# Minibinder variants against the YlxP-like protein

The target was the YlxP-like protein.

Target sequence: MWIGWIEFDLLMGDVHSLKQKRSLVRPVVAELRRKFPVSAAEVGHLDLHRRALVGASVVAADRAHVVDVLDEIERLVAFRPEFELLSAHRDMLRSDEE

Starting minibinder: MREEELREARHRANTKNMEKLLREFSRLNAEIILRWADNDPERYERVKGKLDEARRRFYETFKAYLANLDADAEKVKRELQELIEVLKELLQ

Backbone model:
């Protein structure tokens, strides 16, 4: 089994409250969950108004499928006009590796 | 392989190459913001118009490519690369 993940560091330049931030971040997390076979959540910068870490993980039988899903996720997030994508870190491993 | 299948496979392969350009563009965009938006706002305001236009054109160009199997991939790659060079010049 292959396991892949990607973590996005996002900046929202015109956001002044946690409520406003969540109104931008929660729809993207929900869209990732709907469109892709992934677990997704906001995972960091929870107390910052203008910053969010969003993570997504995928399991698949082969490595190529994991890469394809992570590439599509990265495009979806990068194309969002409400975010500045500061970084996108990803990695993969096979479940029988230590 | 049928002509249509070959066209689709070529389009997918070119999309993968353009993903590398998207990552480079995103890295440069982030560098401009992290370096200047809060730390040198006068410089940021001088470049923001060109930065925003380059971002708009990059995403529109890439989205248009994704939607059109008959798009000229070499022309699209050249346009995306030119927009990357715009950001590199803004960082100078």

All structures and binding effects were computed rather than measured, so they may be mistaken.

## 1. E19D

Swapped into the starting design, E19D greatly boosted predicted binding. With Glu19 in its first helix, the binder had no reliable placement on the target. Asp19 formed a salt bridge with target Arg75 and lay against target Asp71, despite their shared negative charge. The shorter side chain may have held its carboxylate where this mixed-charge patch could accommodate it. This variant became the reference, the design on which the next trial was built.

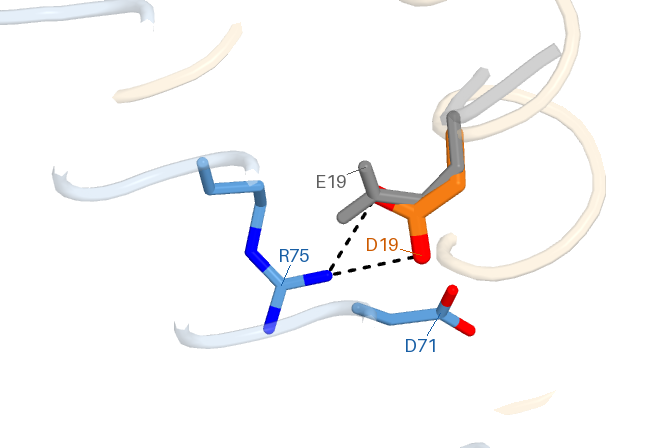
E19D, with the old side chain in gray, the new one in orange, and target Asp71 and Arg75 in blue. In every panel, a dashed line is a polar contact in that particular model; a bond that most other predictions lack is treated as absent in the text.

## 2. D19L

The computed result for D19L was much weaker binding. Leucine branches like aspartate but has no charge, so it could not keep the salt bridge to target Arg75, and the binder no longer settled into a clear position. Hydrophobic contact was apparently no substitute for the charge pair. Asp19 stayed.

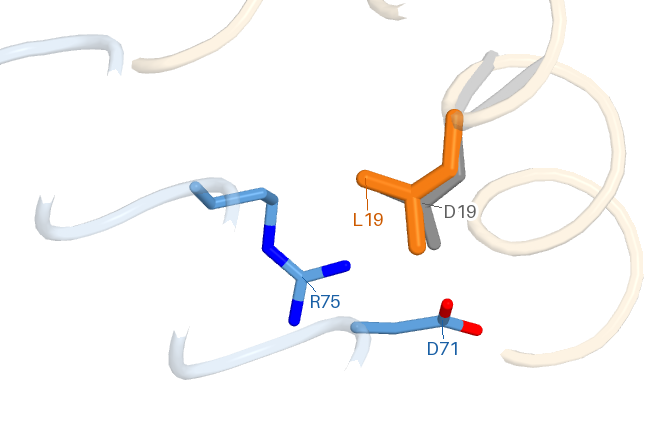
D19L laid onto the earlier design's pose, beside target Asp71 and Arg75.

## 3. R12K + Y59T

For R12K + Y59T, the prediction was greatly enhanced binding. In binder helix 1, Arg12 had made no lasting contact, whereas Lys12 formed a salt bridge with target Asp68. In helix 2, Tyr59 had rested on target Ala78 and Phe79 and hydrogen-bonded to the Ala78 backbone; Thr59 kept only the Phe79 contact.

Binder Arg55 also gained hydrogen bonds to the backbone of target Ala78 and Arg80, perhaps because the smaller threonine left it room. The trial could not divide the credit between the mutations, and both entered the reference.

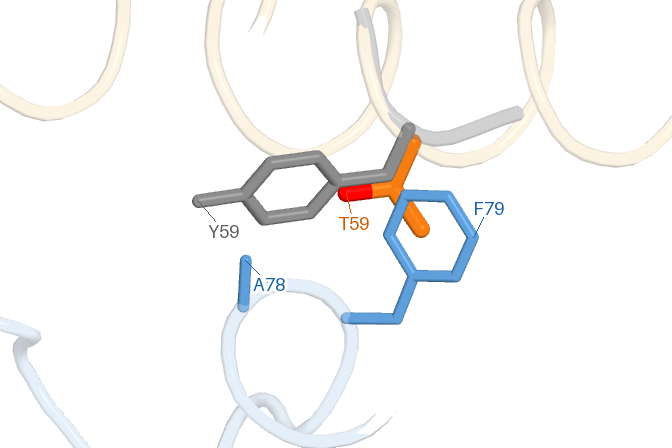
Y59T with target Ala78 and Phe79.

## 4. K16H

Introduced into the reference, K16H left predicted binding about the same. Lys16 in binder helix 1 had formed a salt bridge with target Asp68, while the shorter, mostly neutral histidine only grazed target Asp68 and Asp71. The bridge seemed dispensable, possibly because binder Lys12 also paired with Asp68. Lys16 was retained.

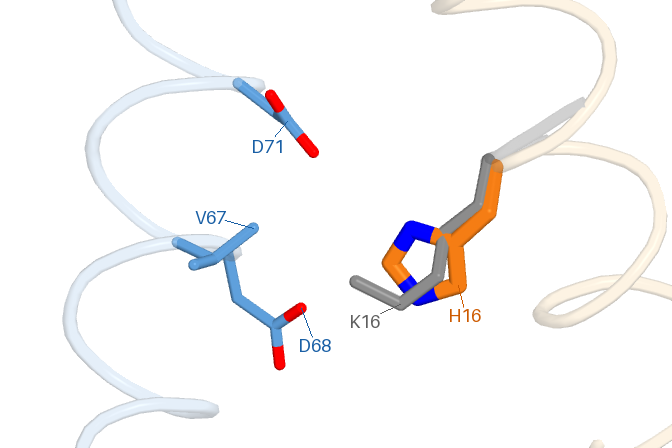
K16H near target Val67, Asp68 and Asp71.

## 5. D19E

D19E was computed to bind much more weakly. Like aspartate, binder Glu19 formed a salt bridge with target Arg75 and sat against target Asp71. However, it no longer packed against Arg75, and binder Leu66 lost contact with target Phe79. Since the charge was unchanged, the extra methylene probably disturbed how the helices were seated. The reference kept Asp19.

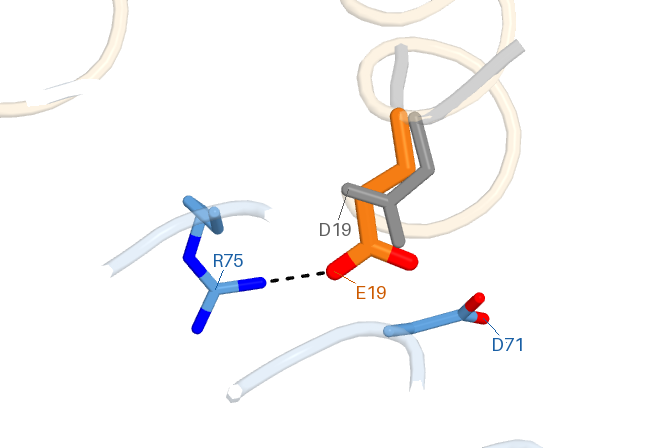
D19E beside target Asp71 and Arg75.

## 6. L22D

The prediction for L22D was sharply reduced binding. Leu22 in binder helix 1 had nestled against target Arg75 and Ala78; with aspartate there, no dependable complex emerged. A nearby arginine did not make this a good place for an acid, most likely because the position needed nonpolar packing and burying a charge is costly. Leu22 stayed.

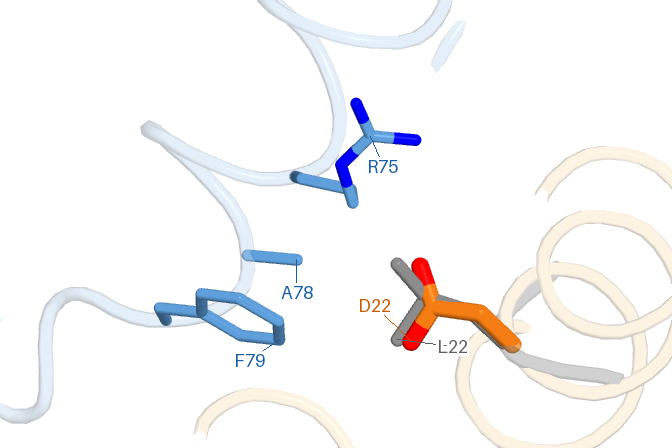
L22D laid onto the earlier design's pose, with target Arg75, Ala78 and Phe79.

## 7. A30Y

Placed in the reference, A30Y severely impaired modelled binding. Tyr30 in binder helix 1 touched Leu86 on a target strand, as alanine had. But binder Leu34 lost its own contact with Leu86, and binder Asp19 stopped packing against target Asp71. The large ring may have nudged the helix out of a close fit. Ala30 was kept.

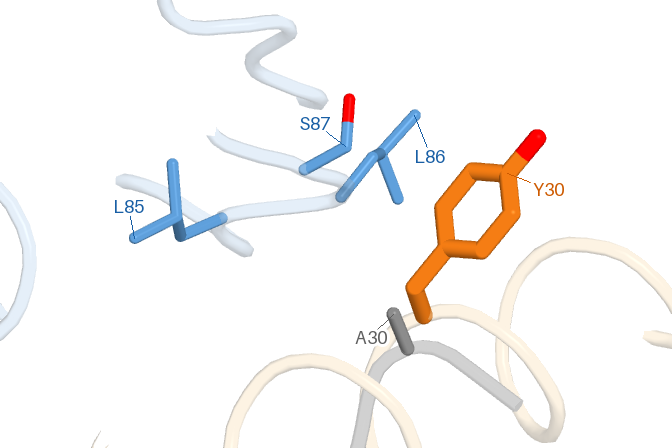
A30Y alongside target Leu85, Leu86 and Ser87.

## 8. T15E

The calculation for T15E gave much weaker binding. Thr15 in binder helix 1 had only brushed target Arg75, while Glu15 lay against it and formed a salt bridge. These contacts did not explain the loss, and an added salt bridge was clearly no guarantee of a better design. The mutation was dropped.

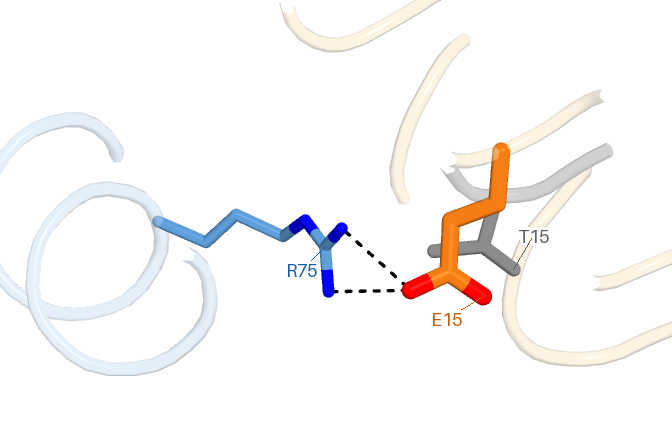
T15E with target Arg75.

## 9. L51K

For L51K, the predicted effect was enhanced binding. Leu51 in binder helix 2 had made no consistent contact with the target. Lys51 reached a salt bridge with Glu84 on a target strand. That acid also lay near binder Asp52, so the added positive charge may have offset some repulsion as well. L51K was carried into the reference.

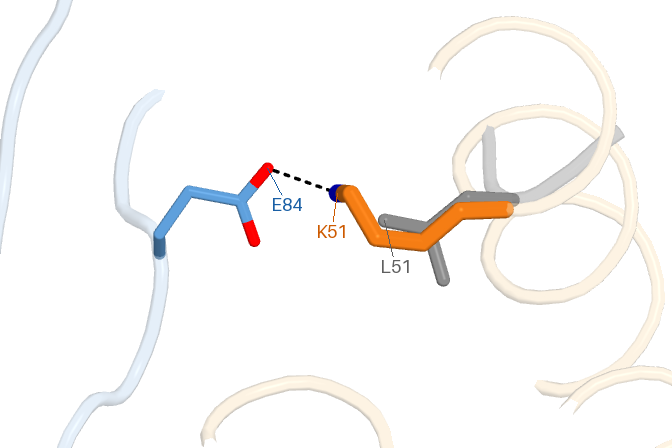
L51K with target Glu84.

## 10. T15Q + R23Y

Swapped into the reference together, T15Q + R23Y strongly impaired predicted binding. In binder helix 1, Gln15 skimmed target Arg75 much as threonine had. Binder Arg23 had formed a salt bridge with target Asp71 and leaned on target Glu74, though close to the like-charged target Arg90. Tyr23 met target Ser87 instead, and binder Asp19 lost its packing against Arg75. Losing the Asp71 bridge was a plausible cause, but neither mutation was tested alone. Neither was kept.

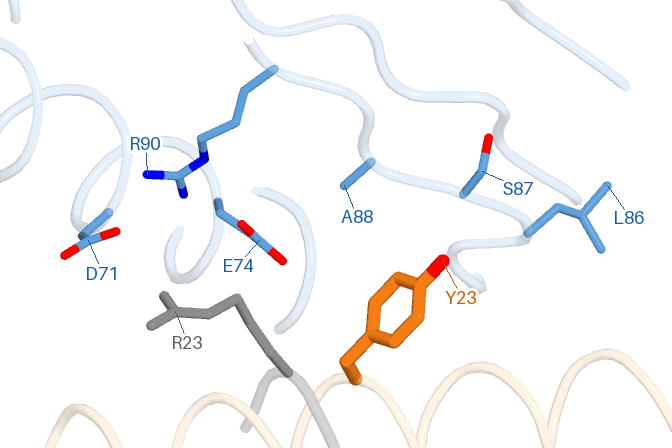
R23Y among target Asp71, Glu74, Leu86, Ser87, Ala88 and Arg90.

## 11. D19P + I33V

Computed binding for D19P + I33V was far weaker, and the binder's placement became uncertain. In helix 1 of the reference, Asp19 had paired with target Arg75, and Ile33 had covered target Glu84 and Leu86. Proline removes the charge and tends to break helices, while valine shortens the nonpolar reach. Earlier results at position 19 made proline the likelier cause, without clearing valine. Both were discarded.

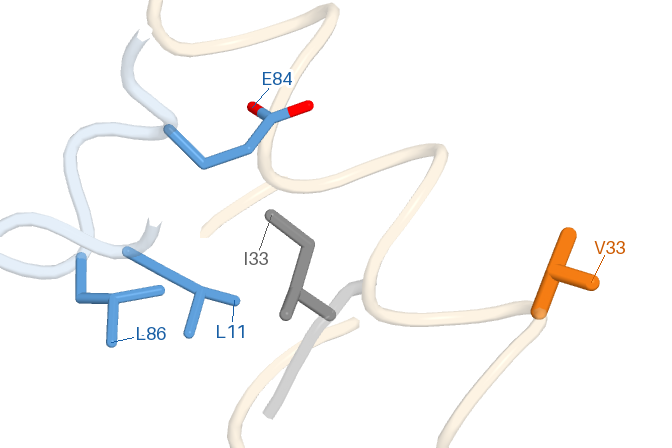
I33V laid onto the earlier design's pose, with target Leu11, Glu84 and Leu86.

## 12. K16Q + T59F

The prediction for K16Q + T59F was reduced binding. In this reference, binder Lys16 formed salt bridges with target Asp68 and Asp71; Gln16 made only glancing contact with Asp68. Binder Phe59 touched target Ala78 as well as Phe79, but binder Arg55 lost its hydrogen bond to the Ala78 backbone. The lost charge, crowding by the ring, or both could have been responsible. The reference was unchanged.

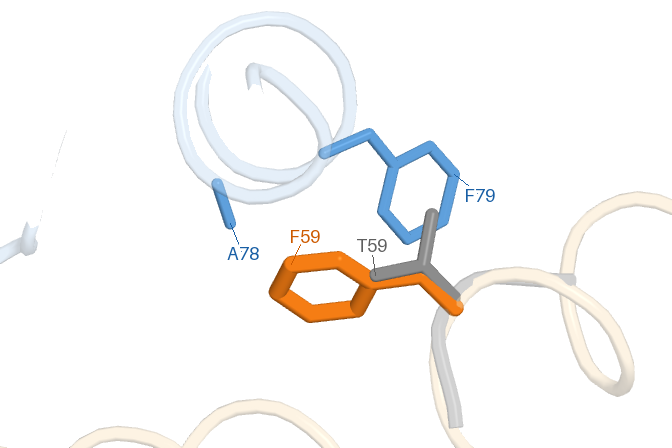
T59F beside target Ala78 and Phe79.

## 13. A30M + T59V

Built into the reference, A30M + T59V greatly impaired modelled binding. Binder Ala30 had sat against target Leu86 and binder Thr59 against target Phe79, but the variant had no well-defined bound arrangement. Methionine may have been too bulky at position 30, as tyrosine had seemed to be, although replacing threonine's hydroxyl with a methyl could also have mattered. Neither mutation was carried forward.

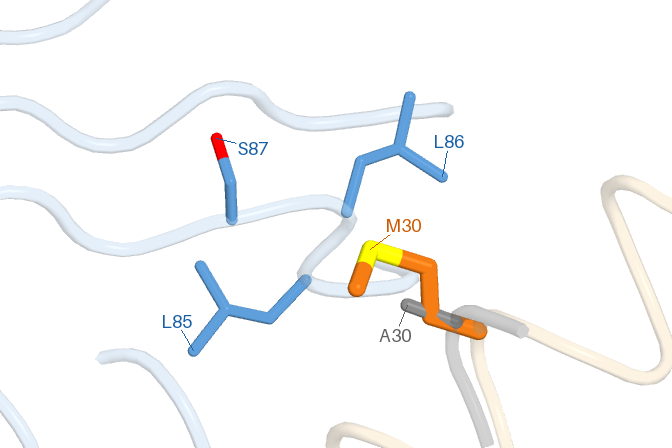
A30M alongside target Leu85, Leu86 and Ser87.

## 14. S26V

The computed result for S26V was essentially unaltered binding. Ser26 in binder helix 1 had scarcely reached target Ala78 and Leu85. Valine made firmer nonpolar contact with Leu85, while binder Asp19 lost its packing against target Arg75, so gain and loss may have cancelled. Ser26 stayed.

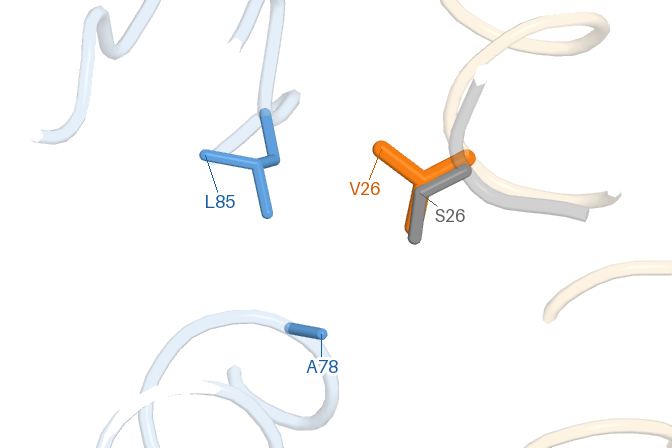
S26V with target Ala78 and Leu85.

## 15. S26L + T59Y

For S26L + T59Y, the predicted effect was reduced binding. Binder Leu26 pressed on target Ala78 and Leu85, which serine had only brushed. Binder Tyr59 kept the contact with target Phe79 and added packing and a backbone hydrogen bond at Ala78. Target Arg75 gained packing from binder Leu66 but lost it from binder Asp19. The added bulk may have shifted the helices unfavorably, though the share of each mutation was unknown. Both were dropped.

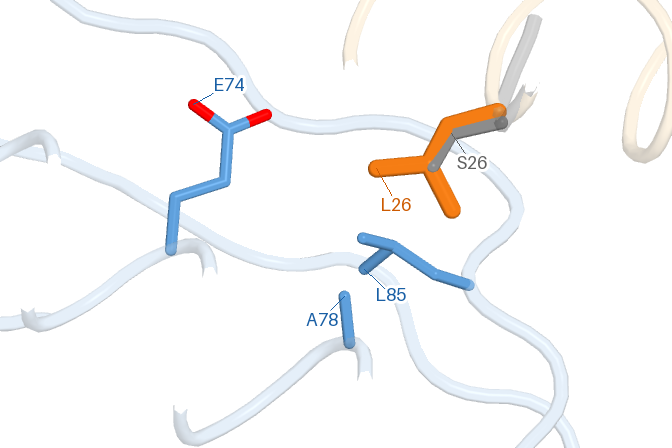
S26L near target Glu74, Ala78 and Leu85.

## 16. K63Q

Swapped into the reference, K63Q did not appreciably alter predicted binding. Gln63 in binder helix 2 lay against target Phe79 as lysine had, and binder Leu66 gained a contact with target Arg75. The Phe79 contact probably relied on the side chain's methylene groups more than on its charge. Lys63 was retained.

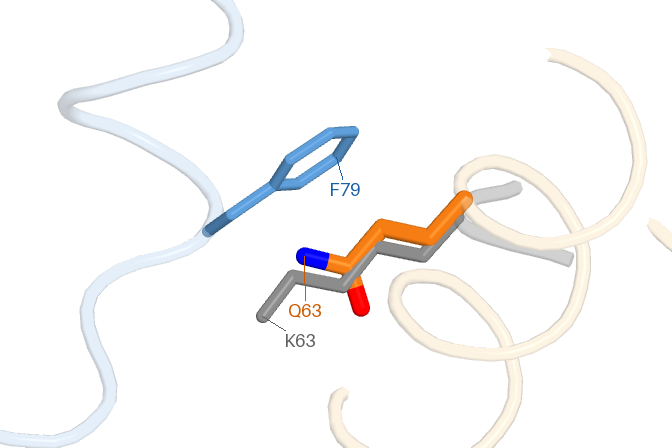
K63Q with target Phe79.

## 17. D19I

D19I was computed to bind far more weakly. Binder Ile19 touched target Glu74, and the salt bridge to target Arg75 was gone. Binder Arg23 switched its bridge from target Asp71 to Glu74, and binder Leu22 came away from target Arg75 and Phe79. New packing of binder Ser26 on target Leu85 and binder Ile33 on target Leu11 did not compensate. The rearrangement suggested that Asp19 helped to align helix 1, and the reference kept it.

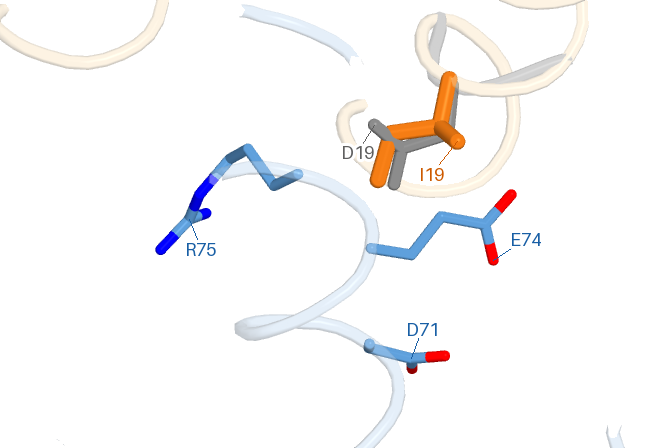
D19I with the old binder laid onto the new pose, beside target Asp71, Glu74 and Arg75.

## The best design

The variant from trial 9 ranked best, with far better predicted binding than the start. It carried R12K + E19D + L51K + Y59T.

Final sequence: MREEELREARHKANTKNMDKLLREFSRLNAEIILRWADNDPERYERVKGKKDEARRRFTETFKAYLANLDADAEKVKRELQELIEVLKELLQ

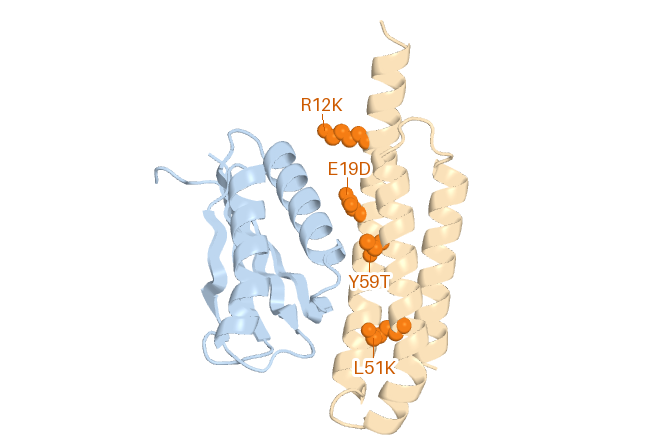
The whole final complex, with the target in pale blue, the binder in pale orange, and side chains that differ from the start as orange spheres.

## What the target wanted from a binder

The predictions favored matched charges along binder helix 1. The clearest preference was for aspartate at position 19, paired with target Arg75, while binder Lys12, Lys16 and Arg23 met target Asp68 and Asp71. On helix 2, lysine was favored over leucine at position 51, opposite target Glu84. Binder Asn29 and Arg55 also engaged that acid, and Arg55 bonded to the target backbone at Ala78, Arg80 and Phe83, though neither position was varied.

Nonpolar packing carried the rest of the modelled interface: binder Leu22 and Phe62 against target Arg75 and Phe79, and binder Ala30, Ile33 and Leu34 against target Leu86. The favored designs had a small residue at binder position 30 and threonine at 59, although position 59 was only ever changed alongside another. His16, Val26 and Gln63 were each tolerated in the binder without benefit.

The predictions argued against a longer acid or a hydrophobic residue at binder position 19, an acid at 15 or 22, and bulk at 30. On the weaker evidence of paired mutations, they also disfavored aromatic rings at 23 and 59.